# Binder replacements against a Fructilactobacillus phage tail protein

The target is a phage tail protein from Fructilactobacillus, or possibly one domain of it.

Target sequence: MPVVEAKQLIQSAKFDWIDNIYQTSNELSLKDKTGQTSAVLTEVESQPARIANNTFKGWTSTIEVQLFYKIFNPNQSFNLLQAEIQLAKLFIQNGWNVQRSEGHVNDPFTNQITKTFYFRKTIGGI

Starting minibinder sequence: SLNNIKVIRDMALDYVREKLTDPEFRKKTGKSLDPKSFKKILKQVDKLAEDFYKEFVKGSKEAQKELKDFGKKLEEIIKSN

The two are predicted to dock like this:
Amino acid sequence: MPVVEAKQLIQSAKFDWIDNIYQTSNELSLKDKTGQTSAVLTEVESQPARIANNTFKGWTSTIEVQLFYKIFNPNQSFNLLQAEIQLAKLFIQNGWNVQRSEGHVNDPFTNQITKTFYFRKTIGGI
Amino acid sequence: SLNNIKVIRDMALDYVREKLTDPEFRKKTGKSLDPKSFKKILKQVDKLAEDFYKEFVKGSKEAQKELKDFGKKLEEIIKSN
């Protein structure tokens, strides 16, 4: 449910720099897609939540969003920071918290630059 | 939340490190990763990230303008130190 909500959120934003959105349950190879930017979503945590002021709030869920950026042409530039803050802002404005943001690393199989976010949301309530 | 500010700050610092180690950027600007300059950059980035987050929580629909302003200010911080 939370991973589907996160996927729908990104789809609804219609970012011109994200070409594909996948869930890792489908185990997709990105080797032939290095000309496109892909977001890969994984549910990594779901647990009971307790909120201050004696309010019990259903569940806290954490979603991993891993960006695999297209391989850019030598003369092409793309503002990764602007794009990544744009994505984080989308999630924060829709009730998610940025749990963690990892630095850029290259994917060992495709040599694409990758960025990983962990977004957390408390869902439900008593 | 403090965690969101910390993440934005860390993203900005990662950008700074990446730019200051990029041969093209170093050649174009004359800037490099240097401990004394980086310490000054850290202070300015902390302030910028906090100020940016305050606008962020207001729920503005001006997302792209805010992002351009943030990136521009960050590059100005790099070039001025």
């Amino acid at each position: 449910m939370p991973v589907v909500e996160a996927k729908q959120l990104i789809q609804s934003a219609k970012f011109d720099w994200i070409d594909n959105i996948y869930q890792t349950s489908n185990e997709l190879s990105l080797k032939d897609k290095t000309g496109q930017t892909s977001a890969v979503l994984t549910e990594v945590e779901s647990q009971p939540a307790r909120i201050a002021n004696n309010t019990f709030k259903g569940w806290t869920s954490t979603i991993e969003v891993q960006l695999f950026y297209k391989i850019f042409n030598p003369n092409q530039s793309f503002n990764l920071l602007q794009a990544e803050i744009q994505l984080a802002k989308l999630f924060i404005q829709n009730g998610w918290n940025v749990q963690r943001s990892e630095g850029h690393v290259n994917d060992p199989f495709t040599n694409q630059i990758t960025k990983t976010f962990y977004f957390r949301k408390t869902i439900g309530g008593i | 939340s403090l965690n969101n500010i910390k993440v934005i700050r860390d993203m900005a610092l990662d950008y700074v490190r990446e730019k200051l180690t990029d041969p093209e950027f170093r050649k174009k600007t004359g800037k490099s990763l240097d401990p004394k300059s980086f310490k000054k950059i850290l202070k300015q980035v902390d302030k910028l990230a906090e100020d940016f987050y305050k606008e962020f929580v207001k729920g503005s629909k001006e997302a792209q303008k805010e992002l351009k302003d943030f990136g521009k200010k960050l590059e100005e911080i790099i070039k001025s130190n």

All structures and binding effects described here are computed predictions, and none is a measurement.

## Trial 1: E50K and V57I

Glu50 and Val57, in the binder's third helix, have no lasting contact with the target. Is replacing them with lysine and isoleucine predicted to favour binding?

Yes, the prediction is favourable, and this becomes the best design so far. Neither new residue settles against the target, so the contacts do not explain the gain, and neither replacement can take the credit alone.

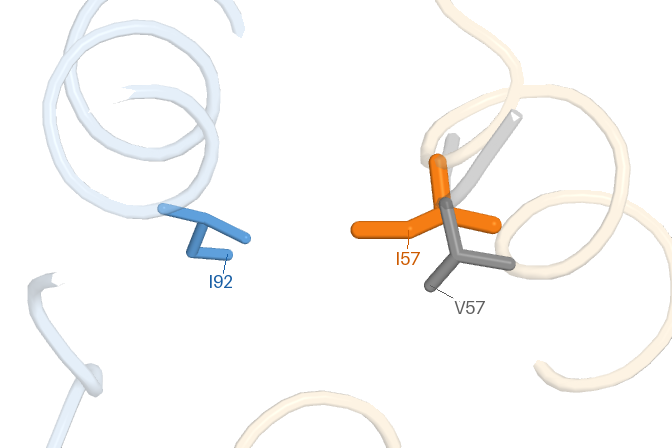
V57I near target Ile92, with the old side chain gray, the new one orange and the target blue. Here and below, any dashes link polar atoms that lie close in one sampled model; only those that persist from model to model count as bonds in the text.

## Trial 2: G71H

Gly71, in the binder's fourth helix, only grazes target Phe78. With histidine here, how does predicted binding compare with the best design so far?

It is worse. His71 forms a hydrogen bond to Asn79 in a target loop, but the bulky, polar ring may cost more to accommodate than that bond repays. Gly71 stays.

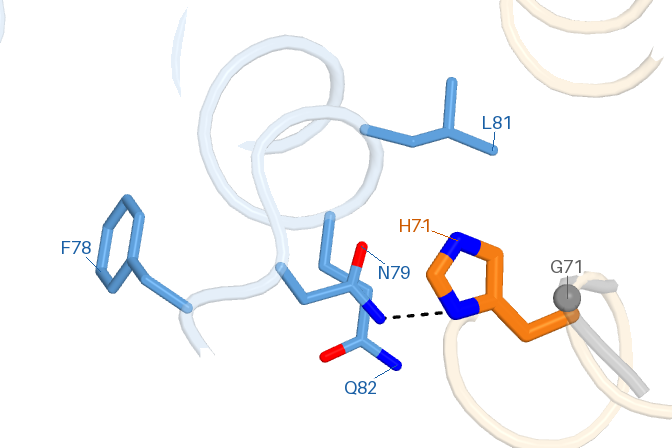
G71H with target Phe78, Asn79, Leu81 and Gln82.

## Trial 3: E18D

Glu18, in the binder's first helix, rests against the target's loop residue His104 and hydrogen-bonds to it. Is the predicted effect of aspartate on affinity positive, negative or null?

Negative, so Glu18 stays. Asp18 keeps the bond but loses the packing. Binder Asn3 also loses its bond to the target's Gln99 backbone, and binder Met11 leaves target Ser101. Reaching His104 with a shorter side chain may pull the helix out of position.

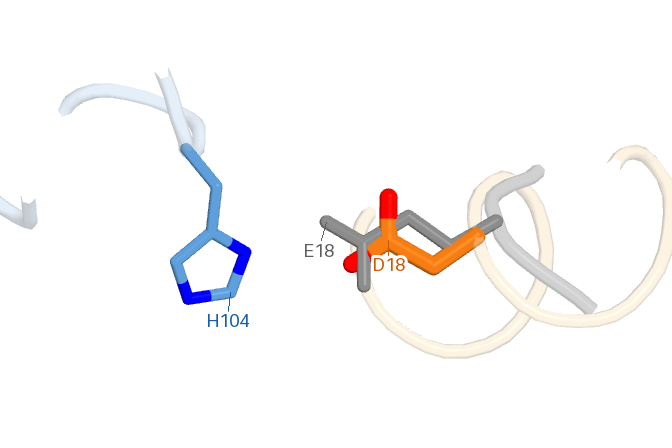
E18D with target His104.

## Trial 4: F56V and G59A

In the binder's third helix, Phe56 lies against Lys89 and Ile92 of the target helix, while Gly59 brushes target Gln93. Do valine and alanine here leave the target more firmly bound in the prediction?

No, far less firmly, and the pair is dropped. No reliable bound arrangement emerges. Valine may be too small to cover the surface under the ring, or alanine's methyl group may crowd the helix end.

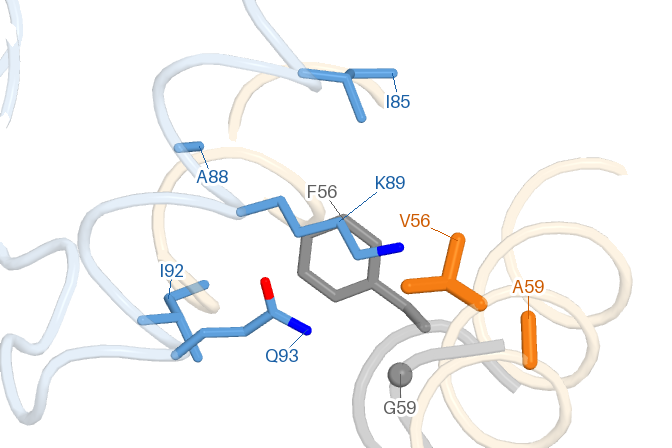
F56V and G59A laid onto the earlier pose, with target Lys89, Ile92 and Gln93.

## Trial 5: N4K and L67P

Binder Asn4, in the first helix, touches target Ile92 and hydrogen-bonds to Asn97 and the Val98 backbone. Binder Leu67, in the fourth, sits against target Ile85 and Gln86. Are lysine at 4 and proline at 67 predicted to be favourable?

No, they are predicted to be highly unfavourable, and both are discarded. The binder's placement becomes uncertain. Lysine cannot reproduce asparagine's compact bonding geometry, and proline removes leucine's reach and may distort the helix. Either could be responsible.

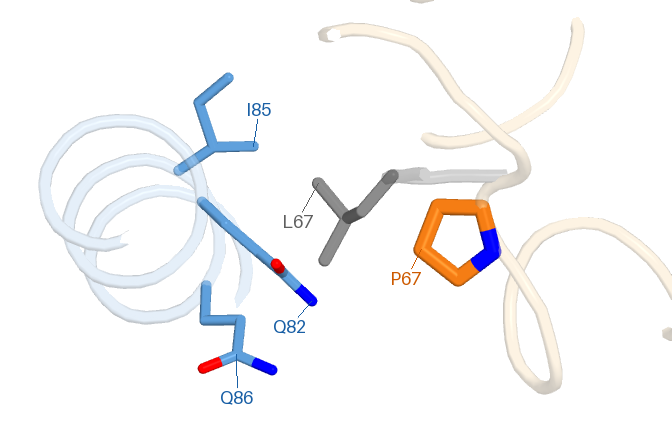
L67P laid onto the earlier pose, with target Gln82, Ile85 and Gln86.

## Trial 6: S60G and E62D

In the loop before the binder's fourth helix, Ser60 skims target Lys89 and Glu62 makes no stable contact. With glycine and aspartate in their places, how does predicted binding compare?

It is better, and both replacements enter the best design so far. Neither holds on to the target. Glycine and aspartate often suit turns, so the pair may help the loop position its neighbouring helices.

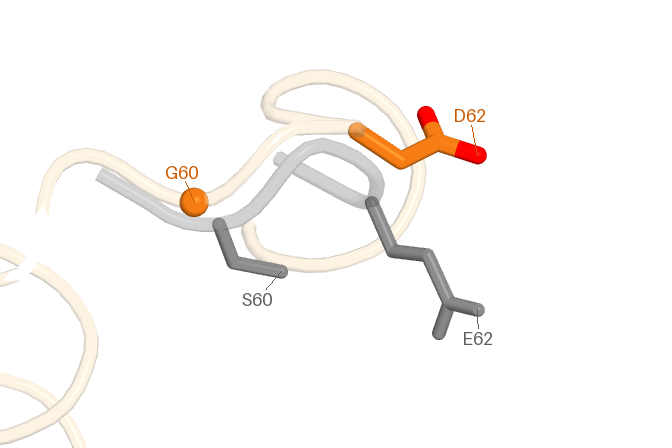
S60G and E62D, with no target residue close enough to be drawn.

## Trial 7: D14Q

Asp14, in the binder's first helix, makes only glancing contact with Gly103 in a target loop. Is the computed effect of glutamine on affinity positive, negative or null?

Strongly negative, so Asp14 stays. Gln14 touches Gly103 just as lightly, while binder Asn3 loses its bond to the target's Gln99 backbone. These contacts hardly explain so large a drop, though aspartate's charge or short length may matter.

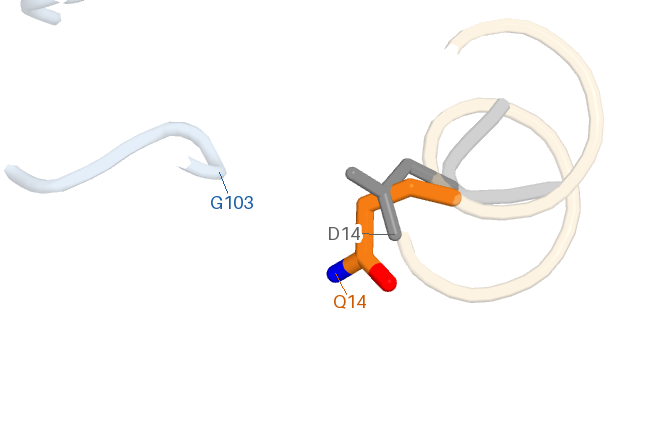
D14Q with target Gly103.

## Trial 8: N4Q and Q64H

Binder Asn4 touches target Ile92 and bonds to Asn97 and the Val98 backbone, while Gln64, in the binder's fourth helix, grazes target Gln86. Are glutamine at 4 and histidine at 64 expected to hold the target more firmly?

No, much less firmly in the prediction, and neither is kept. Gln4 contacts Ile92 and Asn97 and keeps the Val98 bond, but loses the Asn97 bond. Binder Asn3 loses its Gln99 bond, and His64 still only grazes Gln86. Glutamine's extra length may misplace the amide, although histidine could share the blame.

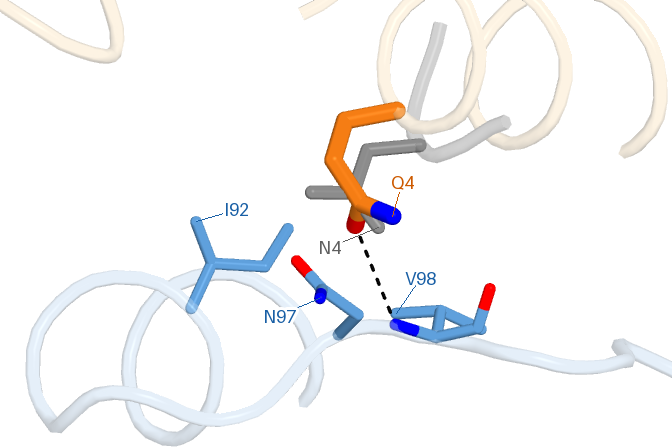
N4Q with target Ile92, Asn97 and Val98.

## Trial 9: L67I and F70Q

In the binder's fourth helix, Leu67 and Phe70 both press on target Ile85, and Leu67 also meets Gln86. Is changing them to isoleucine and glutamine predicted to be favourable?

No, the prediction is very unfavourable, and the pair is set aside. No dependable complex emerges. Glutamine is probably a poor cover for hydrophobic Ile85, and isoleucine, which branches nearer the backbone, may not fit leucine's space.

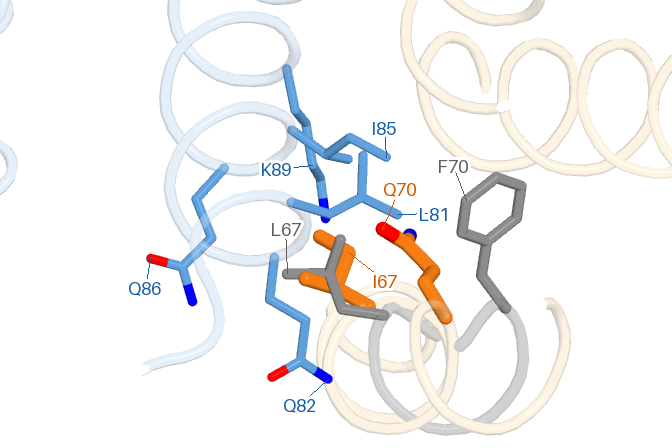
L67I and F70Q laid onto the earlier pose, with target Leu81, Ile85 and Gln86.

## Trial 10: E18M and E66Q

Binder Glu18 hydrogen-bonds to target His104, and Glu66, in the binder's fourth helix, forms a salt bridge with target Lys89. With methionine at 18 and glutamine at 66, how does predicted binding compare?

It is far worse, so both glutamates stay. The binder finds no convincing position on the target. Methionine lacks the carboxylate that bonds to His104, and neutral glutamine cannot form a salt bridge, but their separate effects are unknown.

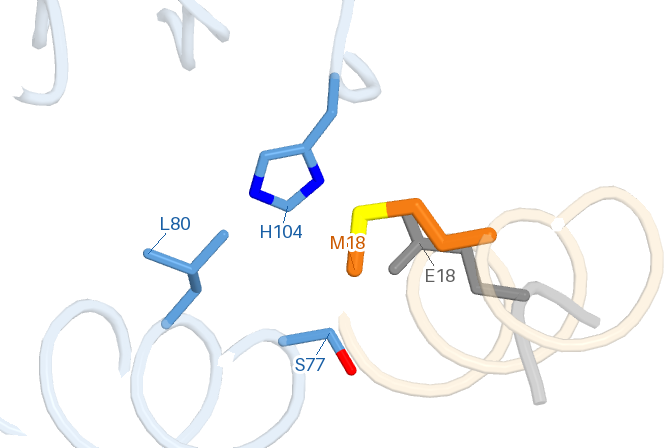
E18M laid onto the earlier pose, with target Ser77, Leu80 and His104.

## Trial 11: N4F

Binder Asn4 links the target's helix, at Ile92, to its strand, at Asn97 and Val98. Is the predicted effect of phenylalanine on affinity positive, negative or null?

Negative, and Asn4 stays. Phe4 still touches Ile92 but makes neither hydrogen bond. The binder also loses the Asn3 bond to target Gln99, the Phe56 contact with Ile92 and the Glu66 salt bridge. A large nonpolar ring apparently cannot substitute for polar bonding at the strand.

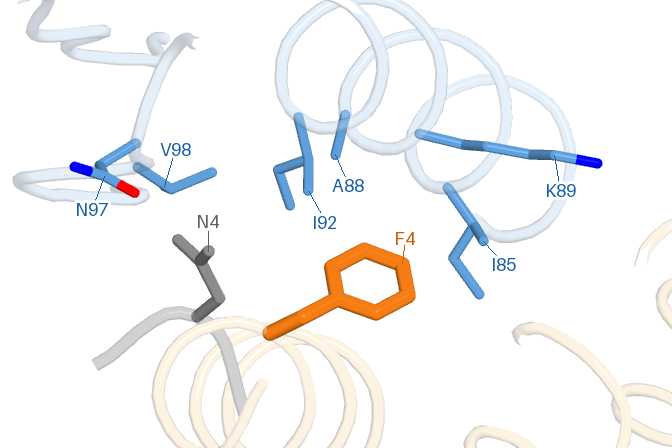
N4F with target Ile92, Asn97 and Val98.

## Trial 12: N3Q

Asn3, near the start of the binder's first helix, hydrogen-bonds to the target's backbone at Val98 and Gln99. Does glutamine leave the target more firmly bound in the prediction?

Yes, more firmly, and Gln3 joins the best design so far. It gives up the Val98 bond but keeps the Gln99 bond and now lies against that residue. The extra methylene probably lets it pack and bond at once.

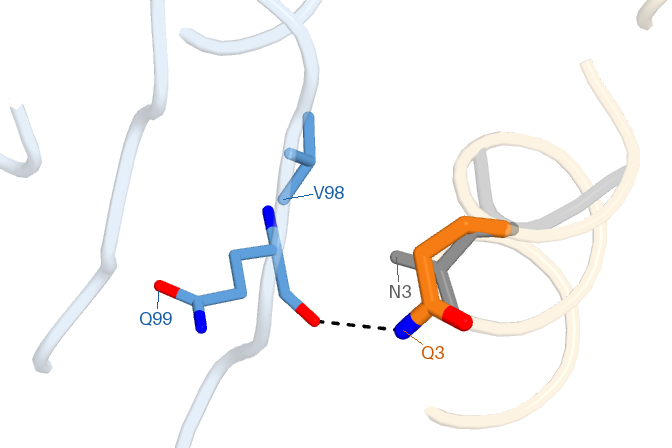
N3Q with target Val98 and Gln99.

## Trial 13: M11F and D14N

In the binder's first helix, Met11 nestles among target Leu81, Glu84, Ile85 and Phe117, while Asp14 brushes target Gly103 and Lys115. Are phenylalanine at 11 and asparagine at 14 predicted to favour binding?

No, they are predicted to harm it greatly, and neither is kept. The bound position is unresolved. A rigid ring may not fit where flexible methionine does. Asparagine also removes a negative charge near Lys115, as glutamine did in trial 7, so either replacement could be at fault.

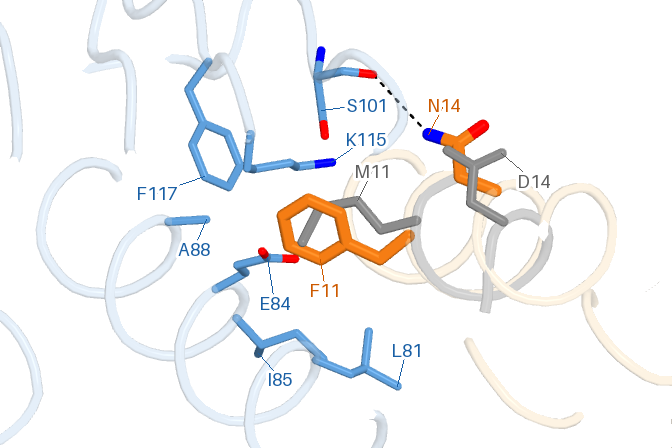
M11F and D14N laid onto the earlier pose, with target Leu81, Ile85, Lys115 and Phe117.

## Trial 14: N4D

Binder Asn4 still rests on target Ile92 and bonds to Asn97 and the Val98 backbone. With aspartate here, how does predicted binding compare with the best design so far?

It is comparable, and Asn4 is retained. Asp4 preserves those contacts and also packs against Asn97. Elsewhere, binder Tyr15 gains target Ser77 and Phe78, binder Phe56 trades Ile92 for Ile85, and binder Glu18 stops packing against His104. A short, polar shape seems to matter more at position 4 than charge does.

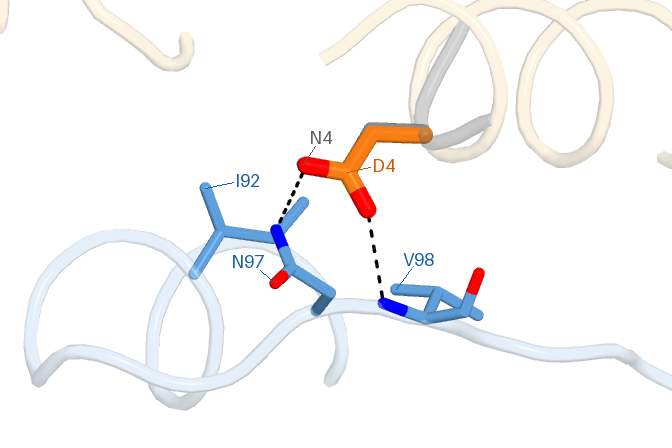
N4D with target Ile92, Asn97 and Val98.

## Trial 15: Y53D and L74Q

Binder Tyr53, in the third helix, lightly touches target Ile92, and Leu74, in the fourth, lightly touches target Leu81. Is the computed effect of aspartate at 53 and glutamine at 74 positive, negative or null?

Negative, so the pair is dropped. Neither new residue keeps a contact, and the binder shifts. It gains contacts with target Leu80 and His104, but Phe56 and Glu66 leave target Lys89, and Phe70 leaves Ile85. The original residues may support the binder's own helix packing.

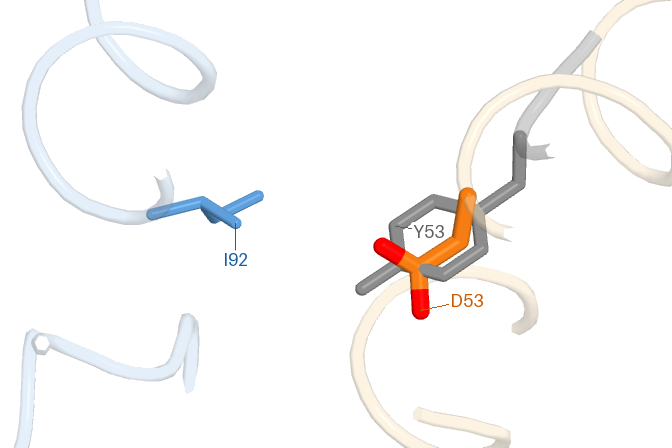
Y53D with target Ile92.

## Trial 16: Y15I

Tyr15, in the binder's first helix, lies against target Leu81. Is isoleucine expected to hold the target more firmly?

No, less firmly in the prediction, and Tyr15 stays. Ile15 touches target Ser77 and Phe78 as well as Leu81. Binder Phe70 gains Leu81, but Phe56 trades Ile92 for Ile85 and the Glu66 salt bridge disappears. The smaller side chain may let the binder settle differently, so wider contact need not mean a better fit.

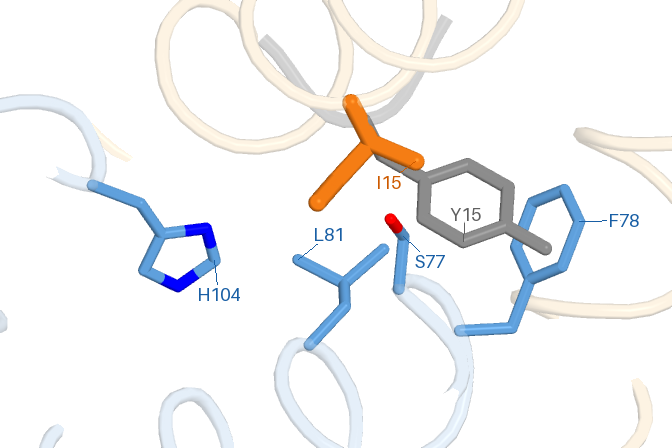
Y15I with target Ser77, Phe78 and Leu81.

## Trial 17: Q3D and F52W

Binder Gln3 lies against target Gln99 and bonds to its backbone, while Phe52, in the binder's third helix, rests on target Ile85. Are aspartate at 3 and tryptophan at 52 predicted to be favourable?

No, the prediction is sharply unfavourable, and both are discarded. Asp3 only skims target Val98. Trp52 touches Ile85 and Lys89, and binder Phe56 gains target Gln93. Losing the hold on the strand may outweigh these additions, or tryptophan may itself be too bulky.

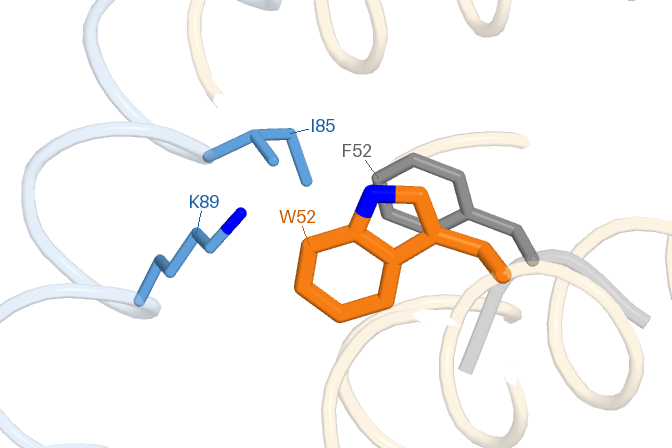
F52W with target Ile85 and Lys89.

## Trial 18: G71P

Gly71, in the binder's fourth helix, now has no persistent target contact. With proline here, how does predicted binding compare?

It is far better, and this becomes the best design so far. Pro71 fits against target Asn79 and Gln82. Binder Ile57 now packs against target Lys89 and Ile92, and the Phe56 backbone bonds to Lys89. The Glu66 salt bridge is lost, along with the packing of Phe56 on Ile92 and Glu18 on His104.

Proline often disrupts helices, but here its compact ring may fill a gap that histidine suits poorly, and its rigid backbone may reposition the helix helpfully.

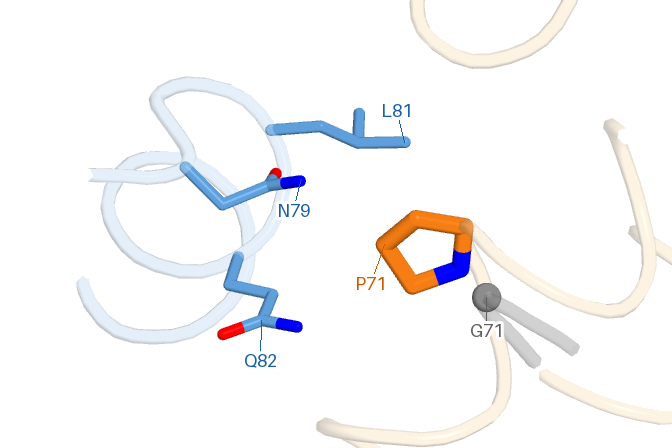
G71P with target Asn79, Leu81 and Gln82.

## Trial 19: L74W

Leu74, in the binder's fourth helix, just reaches target Leu81. Is the predicted effect of tryptophan on affinity positive, negative or null?

Strongly negative, so Leu74 stays. No trustworthy bound structure emerges. The large double ring probably crowds the interface or the binder's own core.

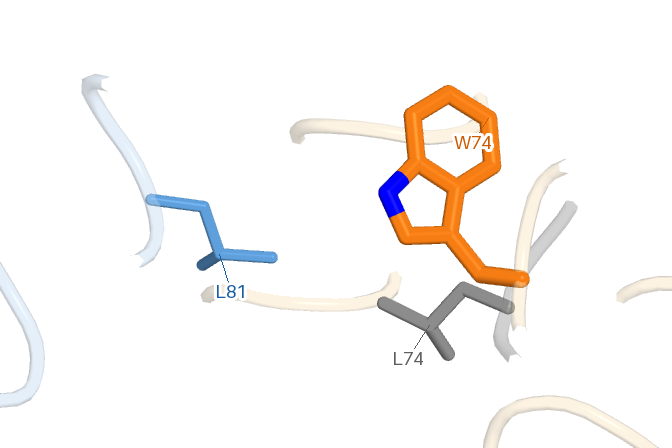
L74W laid onto the earlier pose, with target Leu81.

## The final design

The best design overall comes from trial 18 and carries N3Q, E50K, V57I, S60G, E62D and G71P. It is predicted to bind far better than the starting design, with a confidently modelled interface.

Final sequence: SLQNIKVIRDMALDYVREKLTDPEFRKKTGKSLDPKSFKKILKQVDKLAKDFYKEFIKGGKDAQKELKDFPKKLEEIIKSN

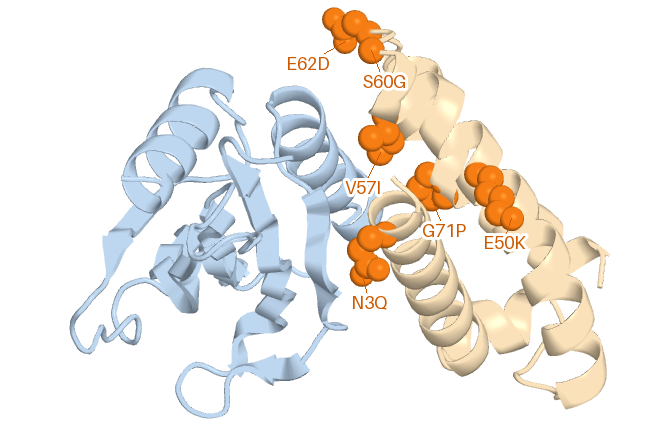
The final complex, with the target pale blue, the binder pale orange and the changed side chains as orange spheres.

## What this target wants from a binder

The predictions favour hydrophobic cover along the target helix. Binder Met11, Tyr15, Phe52, Leu67 and Phe70 surround target Leu81 and Ile85, while Phe56 and Ile57 cover the Lys89 and Ile92 end. Compact Pro71 against target Asn79 and Gln82 gives the largest predicted gain.

At the edges, they favour polar side chains of the right length: glutamine at binder position 3 for the target's Gln99 backbone, asparagine or aspartate at 4 for Asn97 and Val98, and glutamate at 18 for His104. Asp14 is worth keeping despite its light contact, whereas the final design does without the Glu66 salt bridge.

The predictions disfavour large rings at binder positions 4, 71 and 74, glutamine at 14, isoleucine at 15 and aspartate at 18. Altering Met11, Phe52, Phe56, Leu67 or Phe70 also looks risky, though that evidence comes only from paired replacements.